# Mutating a minibinder against bacterial phosphoglycolate phosphatase

Target, bacterial phosphoglycolate phosphatase: MSVLKINGSIIETVIFDFDGTLAKLNIDFQRMREEVVKIIASYGIQTNLFKTNFVLEMINLATDILNSNSPQKAKMLREKAMTFIENIELRAAEEGELFAHTRELLTFLKAHNISRAVVSRNCEKAIFKAFPDILSYCDAVVCRDLVKNVKPNPHHLHTVMEKIKGTPTSTLMVGDHPLDIETGRQAGTFTAGVLTGHFQEIDFLRAGADLVLPRAVDLIKIIS

Starting minibinder: MSEEAIERFEELLREIAIYYPLENLDRIAEYAYEFQEDRPDGDPDEVFNEAIDEVDRKFPIHSY

Nothing here was measured: all structures and effects on binding are computed predictions.

## Helix 1 and the C-terminal tail

Candidate 1 combines A17D, Y19K, L22E and S63L, which together render the binder far less potent in the prediction. The binder's Y19 rests against target F54 and L179, while lysine reaches only F54. Leucine at 63 trades a hydrogen bond to target H177 for contact with F54, and the binder's Y20 loses that same ring. D17 keeps its backbone hydrogen bond to target R206, and E22 forms a salt bridge with that arginine. The lost aromatic packing may outweigh the new charge pair, but no single mutation can be blamed. The starting design remains the parent.

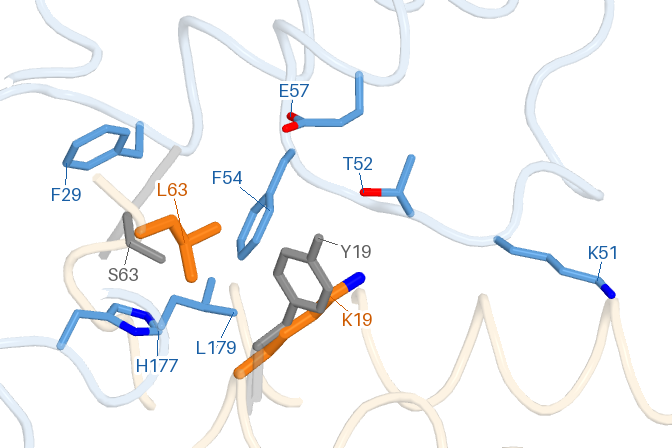
Y19K and S63L near target F54, H177 and L179, with old side chains in gray, new ones in orange and target residues in blue. These views use one predicted model apiece and draw its polar contacts as dashes; a bond that most other predictions lack is treated as absent in the text.

Candidate 2, the H62Q variant, shows better predicted binding. Glutamine lies against target H198 just as histidine does, so the local contacts do not explain the gain. The visible difference is in helix 1, where the binder's Y19 now touches target E57 and hydrogen bonds to it, perhaps because the whole binder settles slightly differently. H62Q is carried forward.

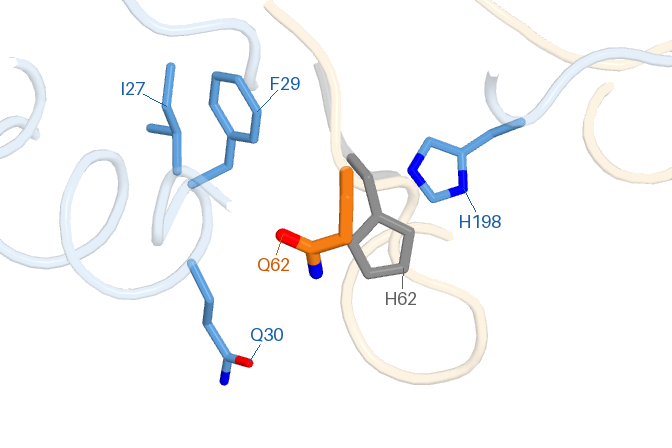
H62Q with target F29, Q30 and H198.

Candidate 3 adds I61P, and modelled binding rises. Isoleucine at this tail position contacts target F54. Proline keeps that contact, also leans on target R33, and accepts a hydrogen bond from the arginine through its backbone. Next door, the binder's Q62 gains a hydrogen bond to target H198. Proline restricts the backbone, and following the binder's P60 it plausibly holds the tail in a shape that suits this surface. The candidate becomes the parent.

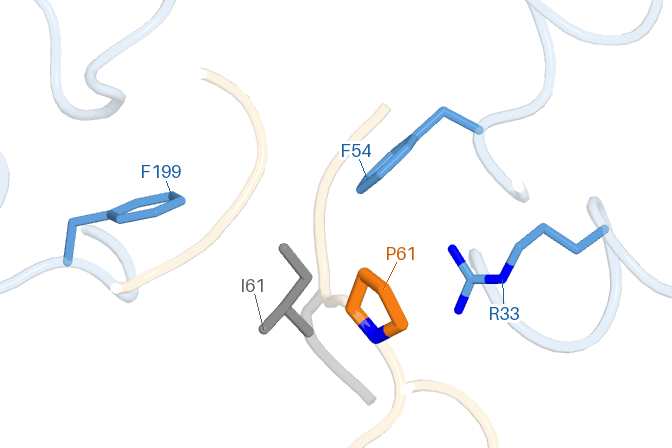
I61P with target R33, F54 and F199.

Candidate 4 carries Y19S and, versus the parent, is predicted to bind worse. The tyrosine spans target F54, E57 and L179, pairing a broad ring with a hydroxyl that bonds to E57. Serine retains only F54, and the binder's Q62 also loses its bond to target H198. A hydroxyl on so short a side chain probably cannot both cover the hydrophobic patch and reach the glutamate. Y19 stays.

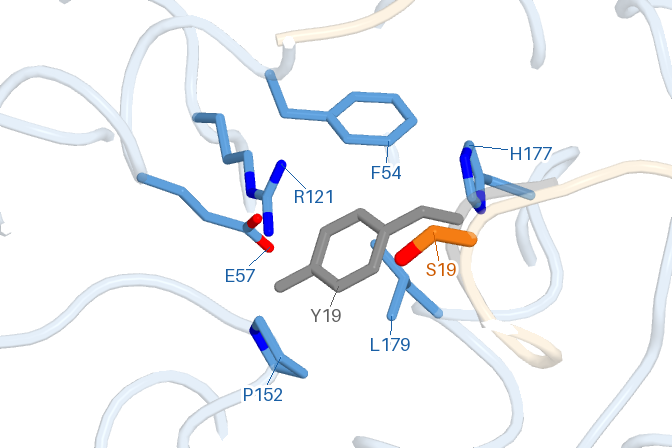
Y19S with target F54, E57, P152 and L179.

Candidate 5 groups I18L, D45I, P61T and Y64I, a set expected to weaken binding greatly. The binder's Y64 sits among target I27, F29, M32, L56 and R121 and hydrogen bonds to E89 and N122. Isoleucine keeps some of the packing but cannot make those side-chain bonds. T61 gives up target R33 and F54 for H198, I45 loses the salt bridge to target K51, and L18 shifts from target P152 and L179 toward P178 and A207. With so many changes, the cost cannot be assigned to one. None is kept.

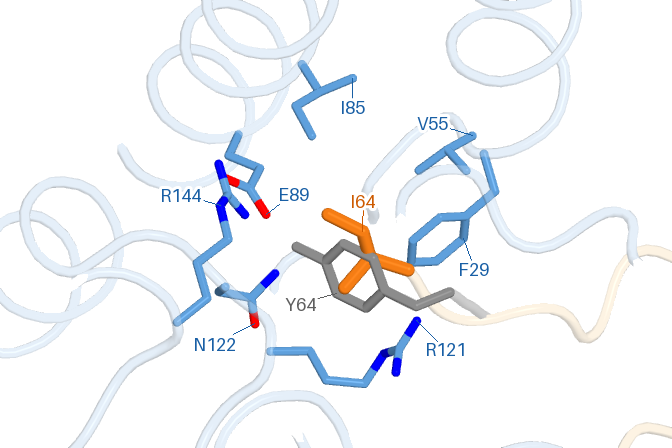
Y64I with target F29, V55, E89, R121 and N122.

## Helix 3 and the turn out of helix 1

Candidate 6 makes D45E, and between it and the parent the prediction favors neither. In helix 3, aspartate forms a salt bridge with target K51, whereas the longer glutamate finds no lasting partner. Losing the bridge at no apparent cost suggests that it contributes little, as is common for charge pairs exposed to water. The parent is unchanged.

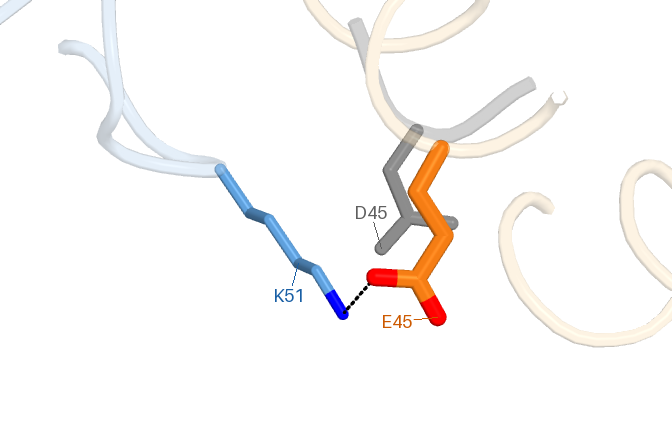
D45E beside target K51.

In candidate 7, Y20M renders the binder much less potent, as modelled. The tyrosine, in the loop after helix 1, lies against target F54. With methionine the complex has no reliable predicted arrangement, so there are no new contacts to read. A flexible hydrophobic chain seems a poor substitute for a flat, rigid ring here. The mutation is dropped.

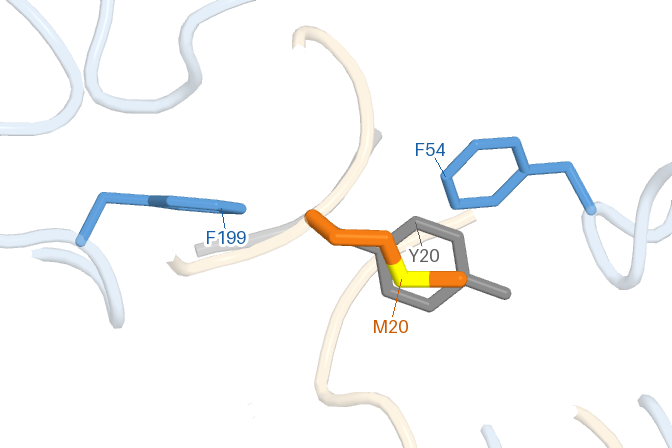
Y20M with target F54 and F199.

Candidate 8, the D53Q variant, shows essentially unchanged binding in the model. The binder's aspartate and its glutamine replacement both hydrogen bond to target N53. An asparagine amide can pair with a carboxylate or another amide, which may be why the charge is dispensable at this position. The parent keeps D53.

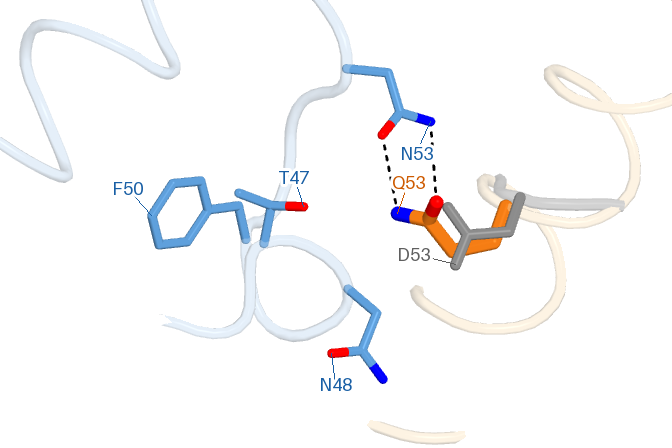
D53Q with target N48, F50 and N53.

Candidate 9 brings Y19E, P21K, Q62L and Y64P together, and predicted binding drops sharply. The binder can no longer be placed with confidence. Y19E removes the ring from target F54 and L179 and would put a negative charge near E57. P21K replaces the residue touching target F199, Q62L removes the amide that bonds to target H198, and Y64P takes away the tail's large aromatic group. Any of these could contribute, and the set is discarded.

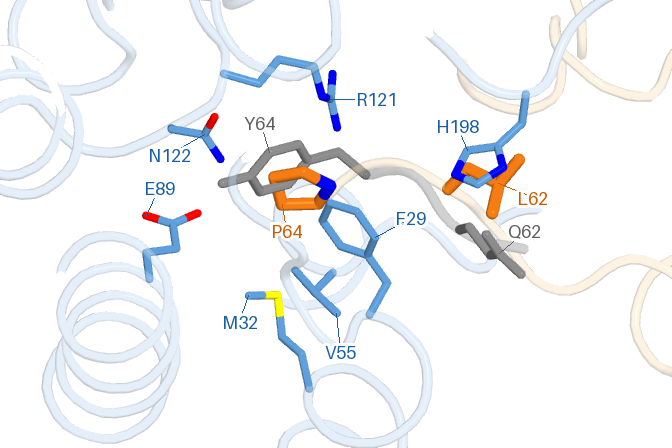
Y64P and Q62L with target F29, E89, R121, N122 and H198.

Candidate 10 has I18L alone and, versus the parent, binds about equally well in the prediction. Both side chains contact target L179 and E182, with leucine exchanging P152 for P178 and A207. In the tail, the binder's hydrogen bonds to target H198 and R121 disappear without evident penalty. Position 18 appears tolerant of shape, so I18L by itself is unlikely to account for candidate 5. The parent stands.

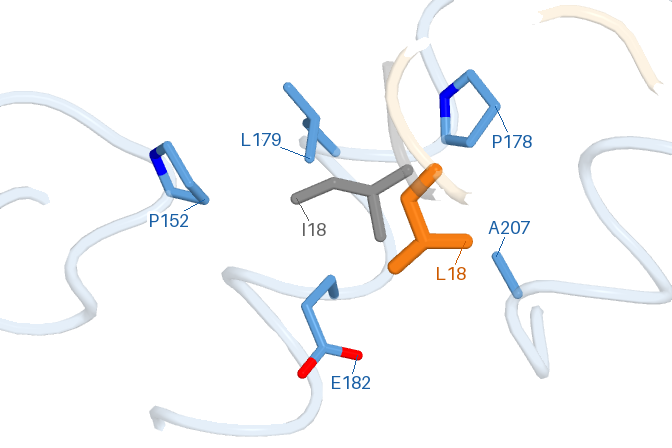
I18L with target P152, P178, L179, E182 and A207.

Candidate 11 is Y20D, which is expected to weaken binding severely. The parent's ring contact with target F54 gives way to a complex too uncertain to interpret. Aspartate is short and charged, with little surface to offer a phenylalanine. Since methionine also fares badly, the missing ring is a likelier common cause than the charge. Y20 is retained.

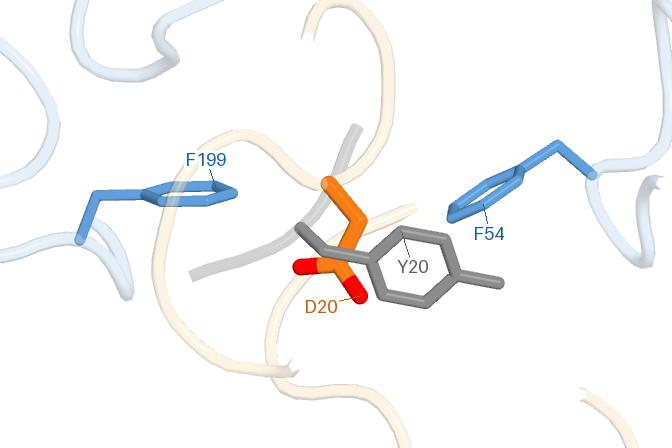
Y20D, with the variant laid onto the parent's pose, beside target F54 and F199.

Candidate 12 joins P21Y, N49R, D56Q and Y64L, and of the two designs the better predicted binder is the parent, by a wide margin. No dependable binding mode emerges. The binder's N49 bonds to the backbone of target L49 and touches K51, so arginine there could bring like charges together. The other mutations add bulk near target F199, alter a hydrogen-bond partner of target N53, and remove the hydroxyl near target E89 and N122. Their effects cannot be separated, and none is carried forward.

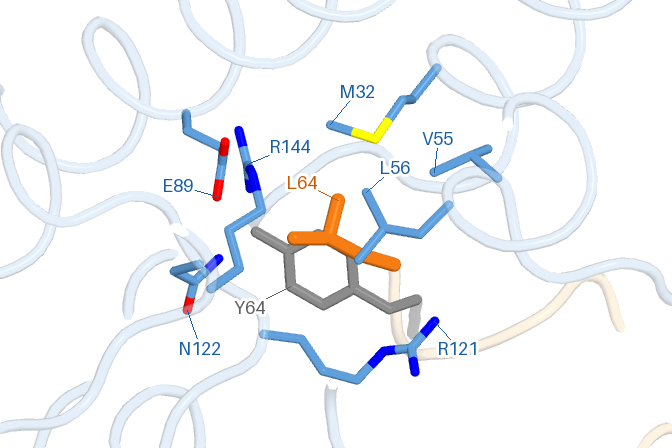
Y64L with target M32, L56, E89, R121 and N122.

In candidate 13, Y20R renders the binder far less potent by prediction. Arginine only grazes target N53, F199, D203 and R206, and does not take over the packing on F54. The binder's neighboring Y19 also loses target E57. Hydrophobic, acidic and basic replacements have now all fared poorly, suggesting that the ring at 20 helps to seat this part of the binder. The parent is kept.

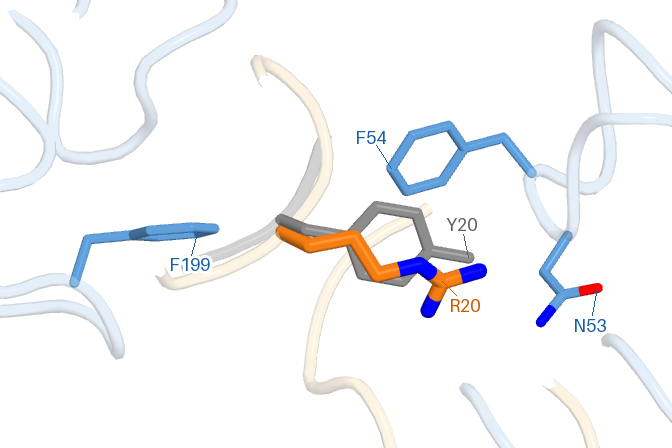
Y20R with target N53, F54 and F199.

Candidate 14, the variant with L12D, P21F, D53S and Y64N, shows much poorer modelled binding. Its position on the target is unresolved. In the parent, L12 rests on target K51, P21 on F199, and D53 bonds to N53. Aspartate at 12 gives up hydrophobic surface, phenylalanine at 21 may crowd its neighbors, and the shorter side chains at 53 and 64 may not reach their partners. These remain guesses about a combined effect, and the set is dropped.

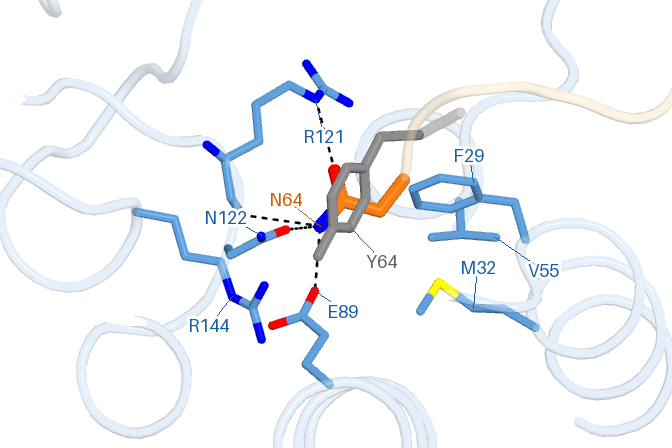
Y64N with target F29, M32, E89, R121 and N122.

## From helix 3 into the tail, and the contacts opposite

Candidate 15 makes D56N, and computed binding drops. The binder's aspartate hydrogen bonds to target N53, while the similarly sized asparagine merely touches it. The tail also rearranges, gaining backbone bonds to target R33 and V55 and losing one to R121. A carboxylate is the stronger hydrogen-bond acceptor, which may matter more at binder position 56 than at 53. D56 stays.

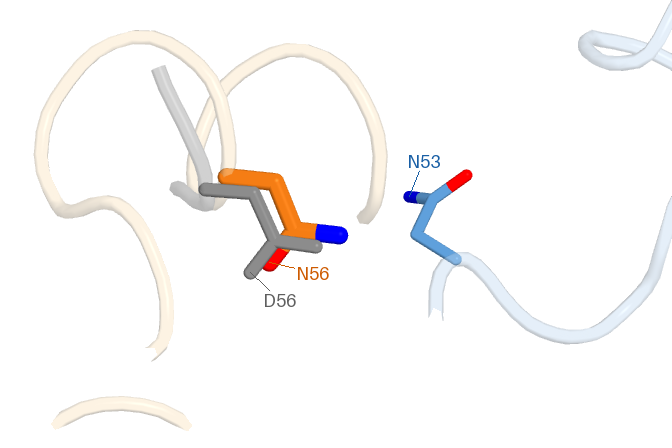
D56N beside target N53.

Candidate 16 carries P60D and, versus the parent, is predicted to bind far worse. Proline rests on target Q30, whereas aspartate holds no stable contact, even with target R33 nearby. Farther away, the binder's I18 loses target P152 and Y19 loses E57. Such distant changes suggest that the proline's stiffness helps to position the binder as a whole. P60 remains.

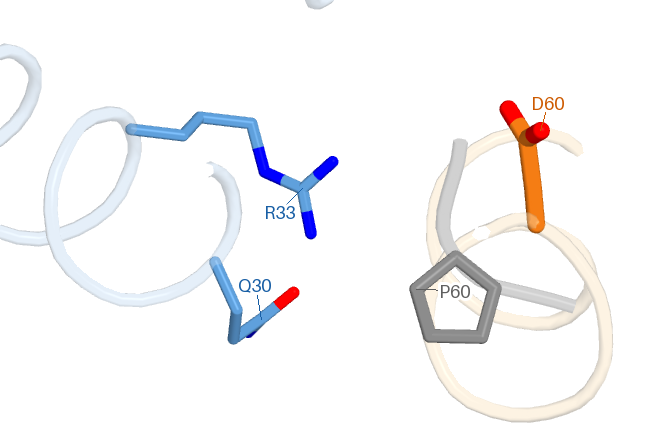
P60D with target Q30 and R33.

Candidate 17 combines I18A, P21S, N49A and Y64I, which together are expected to improve binding. With alanine at 18, the binder forms a backbone-to-backbone hydrogen bond with target L179, and Y19 gains contact with target P152. Smaller side chains may let the surfaces approach more closely. S21 still touches target F199, while A49 swaps a hydrogen bond for packing on target L49, joined by the binder's E46. I64 gives up the tyrosine's bonds to target E89 and N122 and lies against F54, R121 and H177. No mutation can take the credit alone, and Y64I also appears in candidate 5, so its effect may depend on its company. All four are kept.

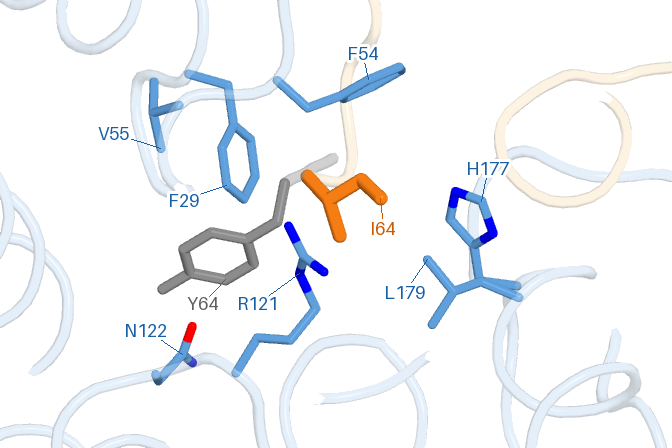
Y64I with target F29, F54, R121 and H177.

## What the target wants from a binder

The best design is candidate 17, which carries I18A, P21S, N49A, I61P, H62Q and Y64I and is predicted, with a confidently modelled interface, to bind far better than the start.

Final sequence: MSEEAIERFEELLREIAAYYSLENLDRIAEYAYEFQEDRPDGDPDEVFAEAIDEVDRKFPPQSI

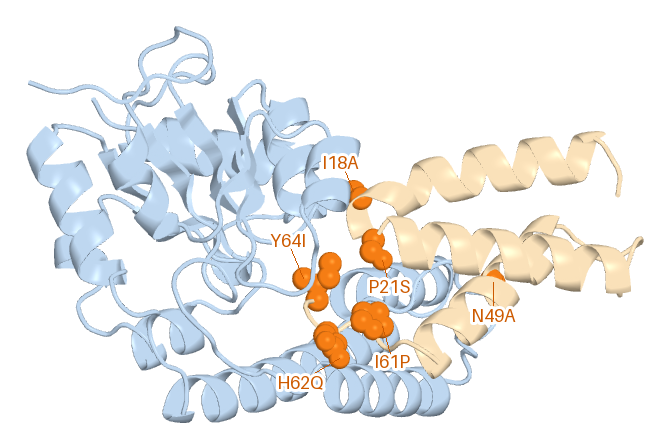
The whole final complex, with the target in pale blue, the binder in pale orange and side chains that differ from the start as orange spheres.

The predictions favor a binder built around target F54, which is contacted by binder Y19, Y20, P61 and I64. They favor tyrosine at 20, where every replacement tried is very costly, and at 19, where the ring covers target L179 and the hydroxyl reaches E57. In the tail they prefer prolines at 60 and 61, against target Q30 and R33, and glutamine at 62 beside H198. Aspartate is preferred over asparagine at 56, facing target N53.

Binder positions 18, 45 and 53 accept conservative changes, and the salt bridge to target K51 appears optional. Small residues at 18, 21 and 49 with isoleucine at 64 are favored as a set, though no candidate tests them individually. The modelled results argue against removing either ring at 19 and 20, replacing P60 with aspartate, or neutralizing D56. Bulky residues at 21 also warrant caution, although that evidence comes only from combined mutations.